User: Which surface of L-dopachrome isomerase, from Ecdysozoa, does this nanobody cover?

Target: MPVFSFHTNVSADKVTPDLLKQISSVVARILHKPESYVCVHVVPDQQMIFDGTDGPCGVGVLKSIGGVGGSKNNEHAKALFALIKDHLGIAGNRMYIEFIDIGAADIAFNSRTFA

Starting nanobody: EVQLLESGGGEVQPGGSLRLSCAASGFTLDRYVMSWYRQAPGKQREWVSTIFPPGMTAYAESVKGRFTISRDNAKNTLYLQMSSLRAEDTAVYYCAAARVRDGFEYYDEEDYMDYWGQGTLVTVKP

A model of the two together, with the target as the first chain:
């Protein structure tokens, strides 16, 4: 059920299969969920600015049925920001990550919701 | 009233296969989070597998690739197909059900489960 999406102006050649696998593994670990249900989506080469400038930046969203919210999000952020800085070179003050707790009725798989 | 009745347990040699069944009554099985748990002698009950209402499945790492959870909605019955069985799989196996509710992210923890069967013993000979 977890979905992590990340949009960035960083070049596509820095978005490797290894990066996607590492994001998937980190998401599974921080949410304490089986990795088999993690979906990772990274969109490079985007027209973006942050703080009025066009240096490396990004915006991410972690959606999950539970496991996000409150103080948990600070720990999630530490892991995700570190991974993104290490692989994409984006400073933490040049990106946002949104955390969205999705209800079981609001996400579908195989033509049905989880409700 | 909700009832879950497991069957299909027994003795099997290492490397063998066994299929467990759980007949459900009092609710529509495909509207619930349905799980298998097991408890080995002297150990805590542990999560084995879950099937969610839309049909997505999840497995404990120790059984992944060897066990398959499934259901037959017409018979209102949950199944666990076990293969490549090992001595460590010897346990009482329990069927469990939960309504979809707040705390859904804890689907693999026994406190989330609302209803439990009585269990069926699986013995894998050493």
């Amino acid at each position: 059920m977890p979905v992590f999406s990340f949009h960035t102006n960083v070049s596509a050649d820095k978005v490797t299969p290894d990066l996607l696998k590492q994001i998937s593994s980190v998401v599974a670990r921080i949410l304490h969920k089986p990795e088999s249900y993690v979906c990772v989506h990274v969109v490079p080469d985007q027209q973006m600015i942050f703080d009025g400038t066009d240096g490396p930046c990004g915006v991410g969203v972690l959606k999950s049925i539970g496991g996000v919210g409150g103080s948990k999000n600070n720990e999630h952020a530490k892991a995700l920001f570190a991974l993104i800085k290490d692989h994409l070179g984006i400073a933490g003050n040049r990106m946002y990550i949104e955390f969205i707790d999705i209800g079981a009725a609001d996400i579908a798989f195989n033509s049905r919701t989880f409700a | 009233e909700v009832q879950l009745l497991e069957s299909g347990g027994g003795e099997v040699q290492p490397g063998g296969s066994l299929r467990l069944s759980c007949a459900a009554s009092g609710f529509t099985l495909d509207r619930y989070v349905m799980s298998w748990y097991r408890q080995a002698p002297g150990k805590q009950r542990e999560w084995v597998s879950t099937i969610f209402p839309p049909g997505m499945t999840a497995y404990a790492e120790s059984v992944k690739g060897r066990f398959t959870i499934s259901r037959d909605n017409a018979k209102n019955t949950l199944y666990l197909q076990m293969s490549s069985l090992r001595a460590e799989d010897t346990a009482v196996y329990y069927c469990a059900a939960a309504r979809v509710r707040d705390g859904f992210e804890y689907y693999d923890e026994e406190d989330y489960m609302d209803y439990w069967g009585q269990g069926t013993l699986v013995t894998v000979k050493p």

Model: The site spans the target's M1, L31 to P34, S36, Y37, I65 to G67, A104 and much of the tail from F109 to A115, mostly in loops. All structures and binding outcomes here come from computation, and none from measurement. Numbering is sequential along each chain, and residues are the nanobody's unless marked as the target's.

User: What do P54M in CDR2 and V100L in CDR3 do?

Model: The start has no reliable pose, so its contacts are unknown. Predicted binding is weaker, and the start remains the baseline. The variant is also unplaced, leaving no structural explanation.

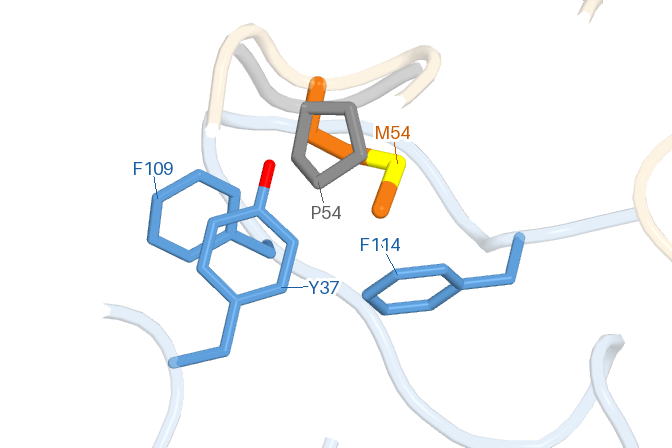
P54M near target Y37, F109 and F114, with the old binder overlaid on the new pose (old side chain gray, new orange, target blue). Dashes in these pictures mark polar contacts in a single prediction; the description keeps to bonds found in a majority of the models.

User: And A58G in CDR2 with Y107T in CDR3?

Model: Again the old contacts are unknown. Predicted binding is improved, making this the baseline. A credible pose appears, with G58 grazing target S36 and Y37, and T107 grazing target H32. Smaller residues may let the loops approach, though either substitution could be responsible.

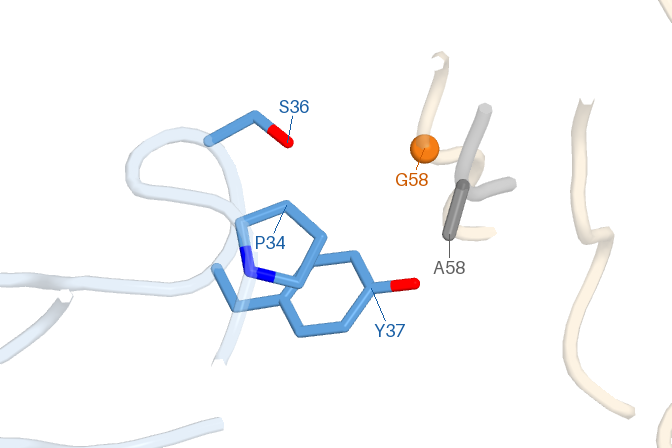
A58G beside target P34, S36 and Y37.

User: F52 in CDR2 now rests against target M1, Y37 and F114. What about F52L?

Model: It is predicted to be advantageous and is kept. Leucine still meets both target rings. New hydrogen bonds join T57's backbone to target S36, E105's backbone to target K33, and Y106 to target F114's backbone, while E105 leaves target G67. The smaller hydrophobe probably lets both loops settle.

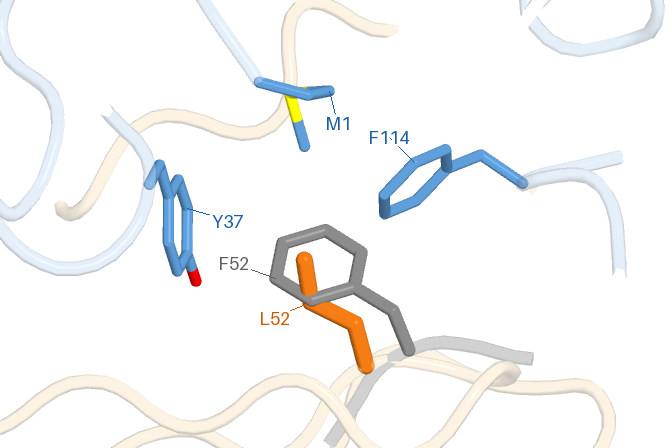
F52L with target M1, Y37 and F114.

User: What happens with P53I and D108P?

Model: P53's backbone hydrogen-bonds to target R112, while D108 bonds backbone to backbone with target H32 and leans on target P34. The pair ranks better and carries forward. I53 skims target R112 to A115, and P108 stays against target P34. Losing hydrogen bonds hardly explains a gain, but proline may stiffen CDR3.

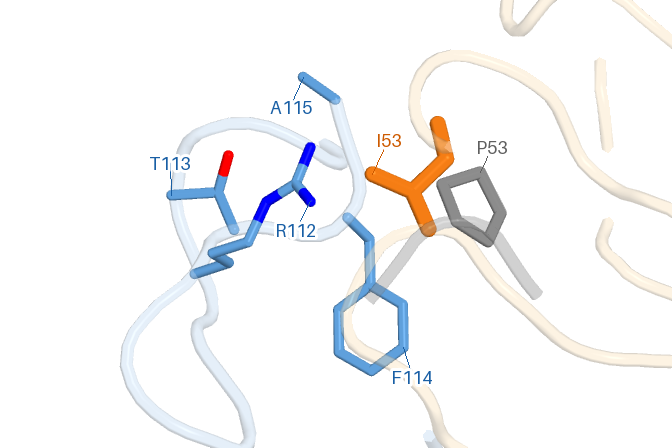
P53I along target R112 to A115.

User: Y106 nestles among target M1, I65, A104 and F114, hydrogen-bonding to the latter. How does Y106W fare?

Model: Predicted binding is much weaker, so tyrosine stays. Tryptophan lies against target P34 and Y37 instead, taking over E105's backbone bond to target K33. Contacts of I53, M56 and E105 shift too, suggesting that the double ring is too large for the pocket.

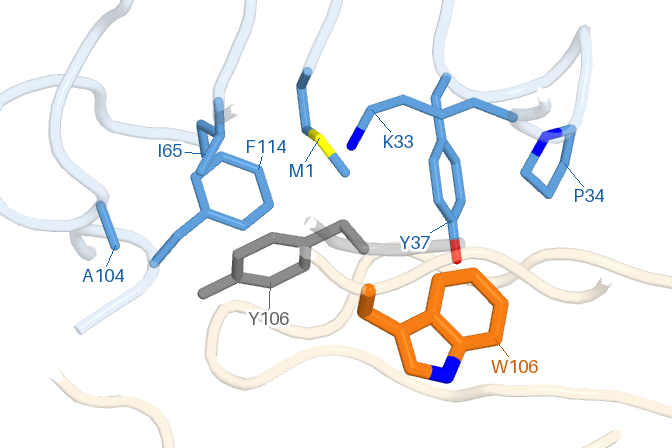
Y106W with target M1, P34, Y37, I65 and F114.

User: And G55A with Y106F?

Model: G55 lightly brushes target F109, and Y106 fills that pocket. This step ranks far worse and is dropped. No dependable pose remains, so the cause could be the added methyl or the missing hydroxyl.

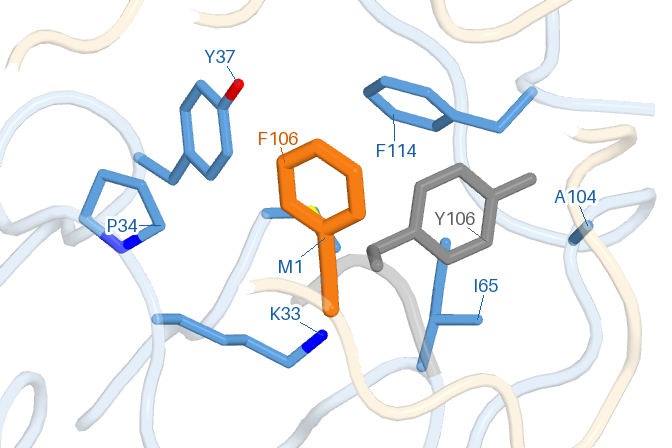
Y106F with target M1, I65, A104 and F114.

User: G58 only skirts target P34, S36 and Y37. What does G58R do?

Model: It is predicted to be severely damaging, and glycine stays. The binder's placement becomes uncertain, perhaps because arginine has no room there.

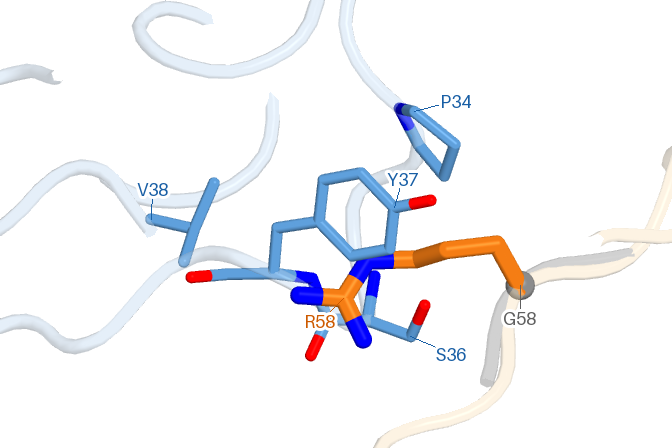
G58R overlaid on the earlier pose, near target P34, S36, Y37 and V38.

User: How about T50F and I53L, both in CDR2?

Model: T50 just reaches target Y37, and I53 skims the target's tail. The variant is a far poorer predicted binder and is discarded. It has no trustworthy pose. Phenylalanine may crowd target Y37, but I53L could also contribute.

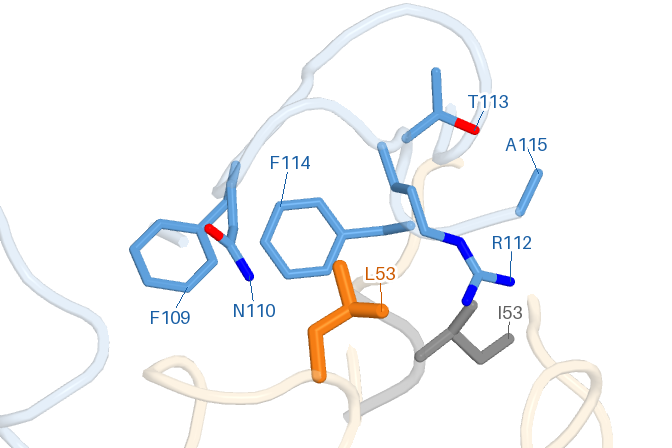
I53L overlaid on the earlier pose, beside target R112 to A115.

User: What about D30Q in CDR1 with T57L?

Model: D30 holds target R112 through a salt bridge and a backbone hydrogen bond, and T57's backbone bonds to target S36. Predicted binding is sharply reduced, so the baseline stands. New contacts cannot be assigned. Neutral glutamine cannot form the salt bridge, which may be part of the cost.

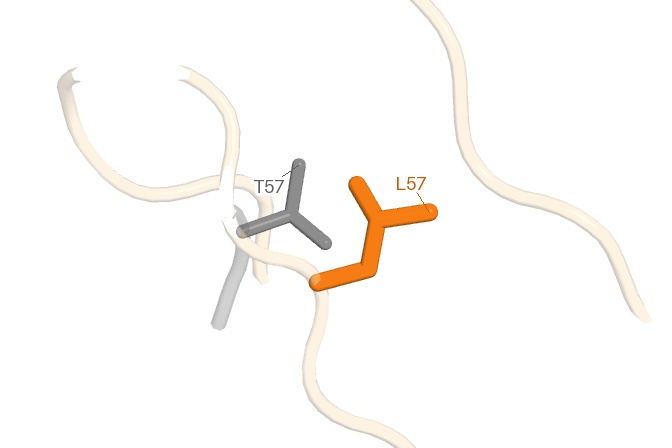
T57L, with no target residue near enough to draw.

User: R31 in CDR1 puts a positive charge near target R112. What comes of R31A?

Model: Predicted binding is essentially unchanged, and the baseline keeps arginine. Alanine makes no consistent contact, so the repulsion it removes probably matters little.

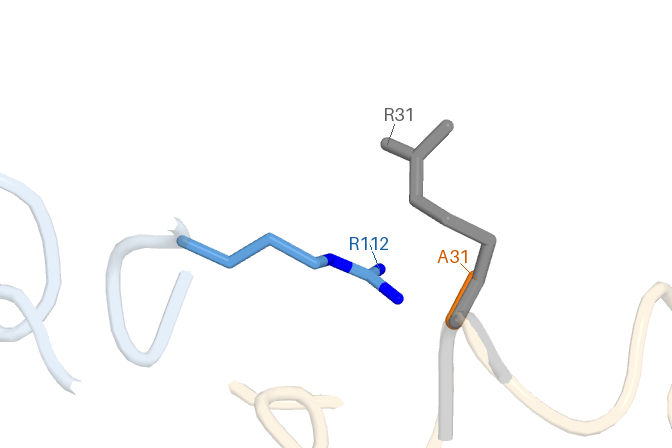
R31A near target R112.

User: And E105D together with Y106F?

Model: E105 has a salt bridge to target K72 and a backbone bond to target K33, while Y106 occupies its pocket. Predicted binding is stronger, and both substitutions join the baseline. D105 keeps the backbone bond, loses the bridge and meets target G66. F106 fills the same pocket without the hydrogen bond, and T107 gains contact with target K33. The loop may fit more snugly. Since phenylalanine is accommodated here, G55A becomes the likelier culprit in the earlier pairing.

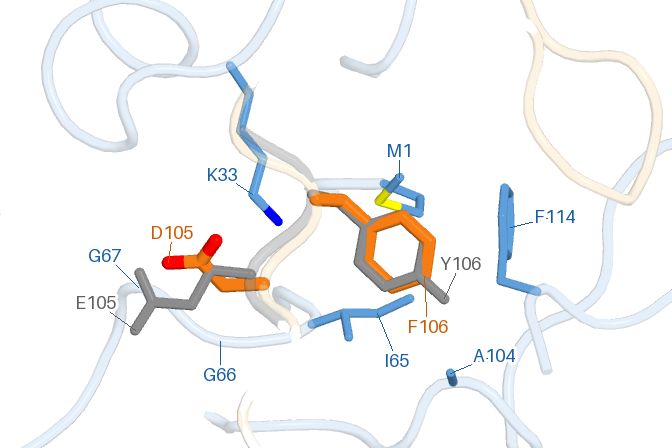
E105D and Y106F with target M1, K33, I65, G66 and F114.

User: What do T57N and G58H do?

Model: T57 bonds to target S36, with G58 close to target P34, S36 and Y37. The pair ranks much worse and is left behind. No pose is convincing. Histidine may crowd this surface, although asparagine's share is unknown.

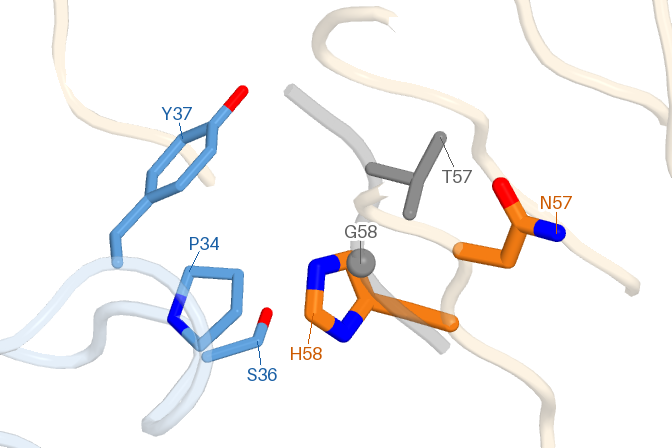
T57N and G58H by target P34, S36 and Y37.

User: G55 brushes target F109, and T107 rests on target H32 and K33. What of G55N with T107Y?

Model: Predicted binding is greatly reduced, and neither is kept. The pose is unresolved. Both substitutions add bulk where space may be short, and glycine's flexibility could matter too.

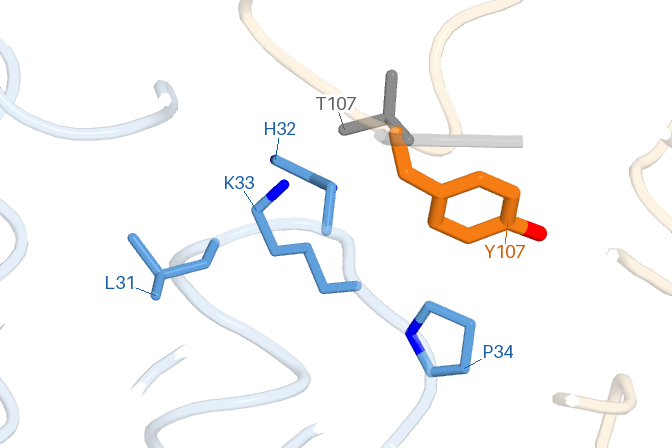
T107Y beside target L31 to P34.

User: How do D30W and F106R fare?

Model: D30 pairs with target R112, and F106 lies among target M1, I65, A104 and F114. This step is predicted to be highly damaging, so the baseline holds. The binder cannot be placed reliably. Removing a salt bridge and putting charge into a largely nonpolar pocket are both plausible causes.

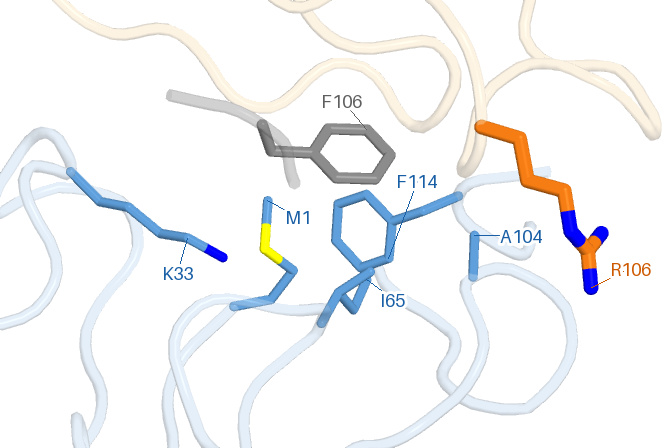
F106R overlaid on the earlier pose, among target M1, K33, I65, A104 and F114.

User: And T57S with F106Y?

Model: T57 supplies the backbone bond to target S36, and F106 the pocket's ring. This is a poorer predicted binder and is not adopted. Serine keeps the bond, while tyrosine keeps the packing and regains its bond to target F114's backbone. The contacts do not explain the decline.

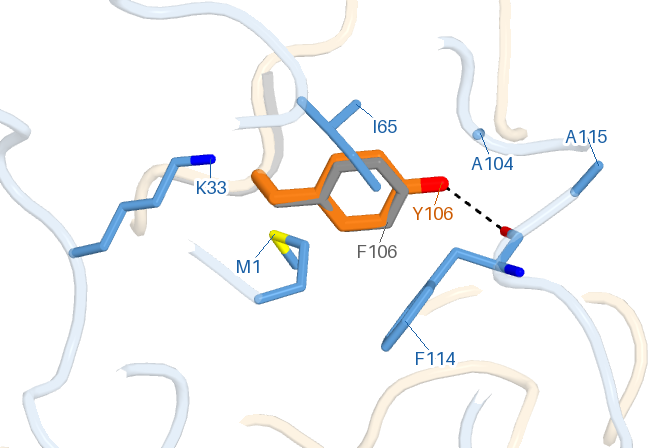
F106Y with target M1, I65, A104 and F114.

User: M56 lies across target Y37, F109 and F114, and G58 still skirts target P34, S36 and Y37. What about M56I with G58Q?

Model: Predicted binding is far weaker, leaving the baseline in place. No clear pose emerges. Branched isoleucine may fit the rings less well than flexible methionine, or glutamine may lack room.

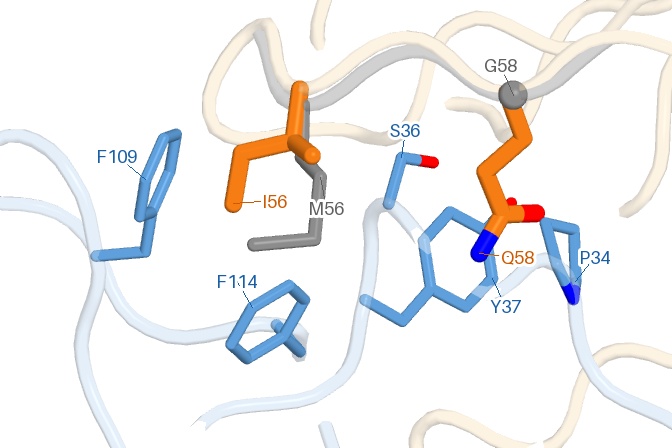
M56I and G58Q overlaid on the earlier pose, near target P34, S36, Y37, F109 and F114.

User: What happens with L52V and G58A?

Model: L52 contacts target Y37 and F114, while G58 makes only glancing contact nearby. The variant ranks far worse and is set aside. Valine reaches only target F114. A58 and P108 press on target P34, F106's backbone bonds to target Y37, and T107 loses target H32 and K33. The shorter side chain and added methyl may together shift the binder.

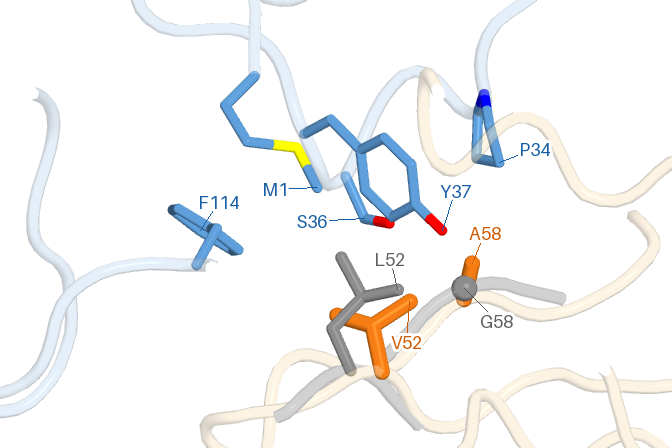
L52V and G58A with target M1, P34, S36, Y37 and F114.

User: Which design is best overall?

Model: The one carrying F52L, P53I, A58G, E105D, Y106F, Y107T and D108P. It ranks far better than the start, with a confidently predicted interface.

Its sequence: EVQLLESGGGEVQPGGSLRLSCAASGFTLDRYVMSWYRQAPGKQREWVSTILIPGMTGYAESVKGRFTISRDNAKNTLYLQMSSLRAEDTAVYYCAAARVRDGFDFTPEEDYMDYWGQGTLVTVKP

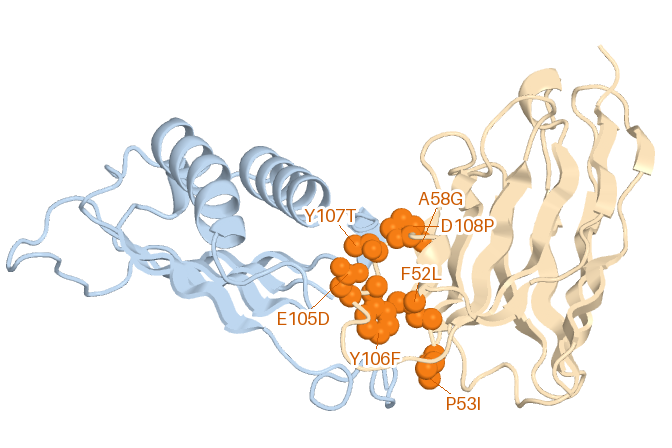
The final complex, with the target pale blue, the binder pale orange and side chains that differ from the start as orange spheres.

User: So what does this target want from a binder?

Model: The predictions favor hydrophobic CDR2 side chains, L52, P54 and M56, over the aromatic patch of target Y37, F109 and F114, with framework W47 against target P34. At 106 they favor a single aromatic ring among target M1, I65, A104 and F114, the best design pairing phenylalanine with D105.

Around this core, acidic D30 pairs with target R112, and compact T107 meets target H32 and K33. The backbones of P54, T57 and D105 bond to target N110, S36 and K33, respectively.

The clearest things to avoid are tryptophan at 106 and arginine at 58. Paired substitutions also argue, less directly, for keeping glycine at 55 and 58, and against charge at 106, bulk at 107, a shorter side chain at 52 or losing the acid at 30.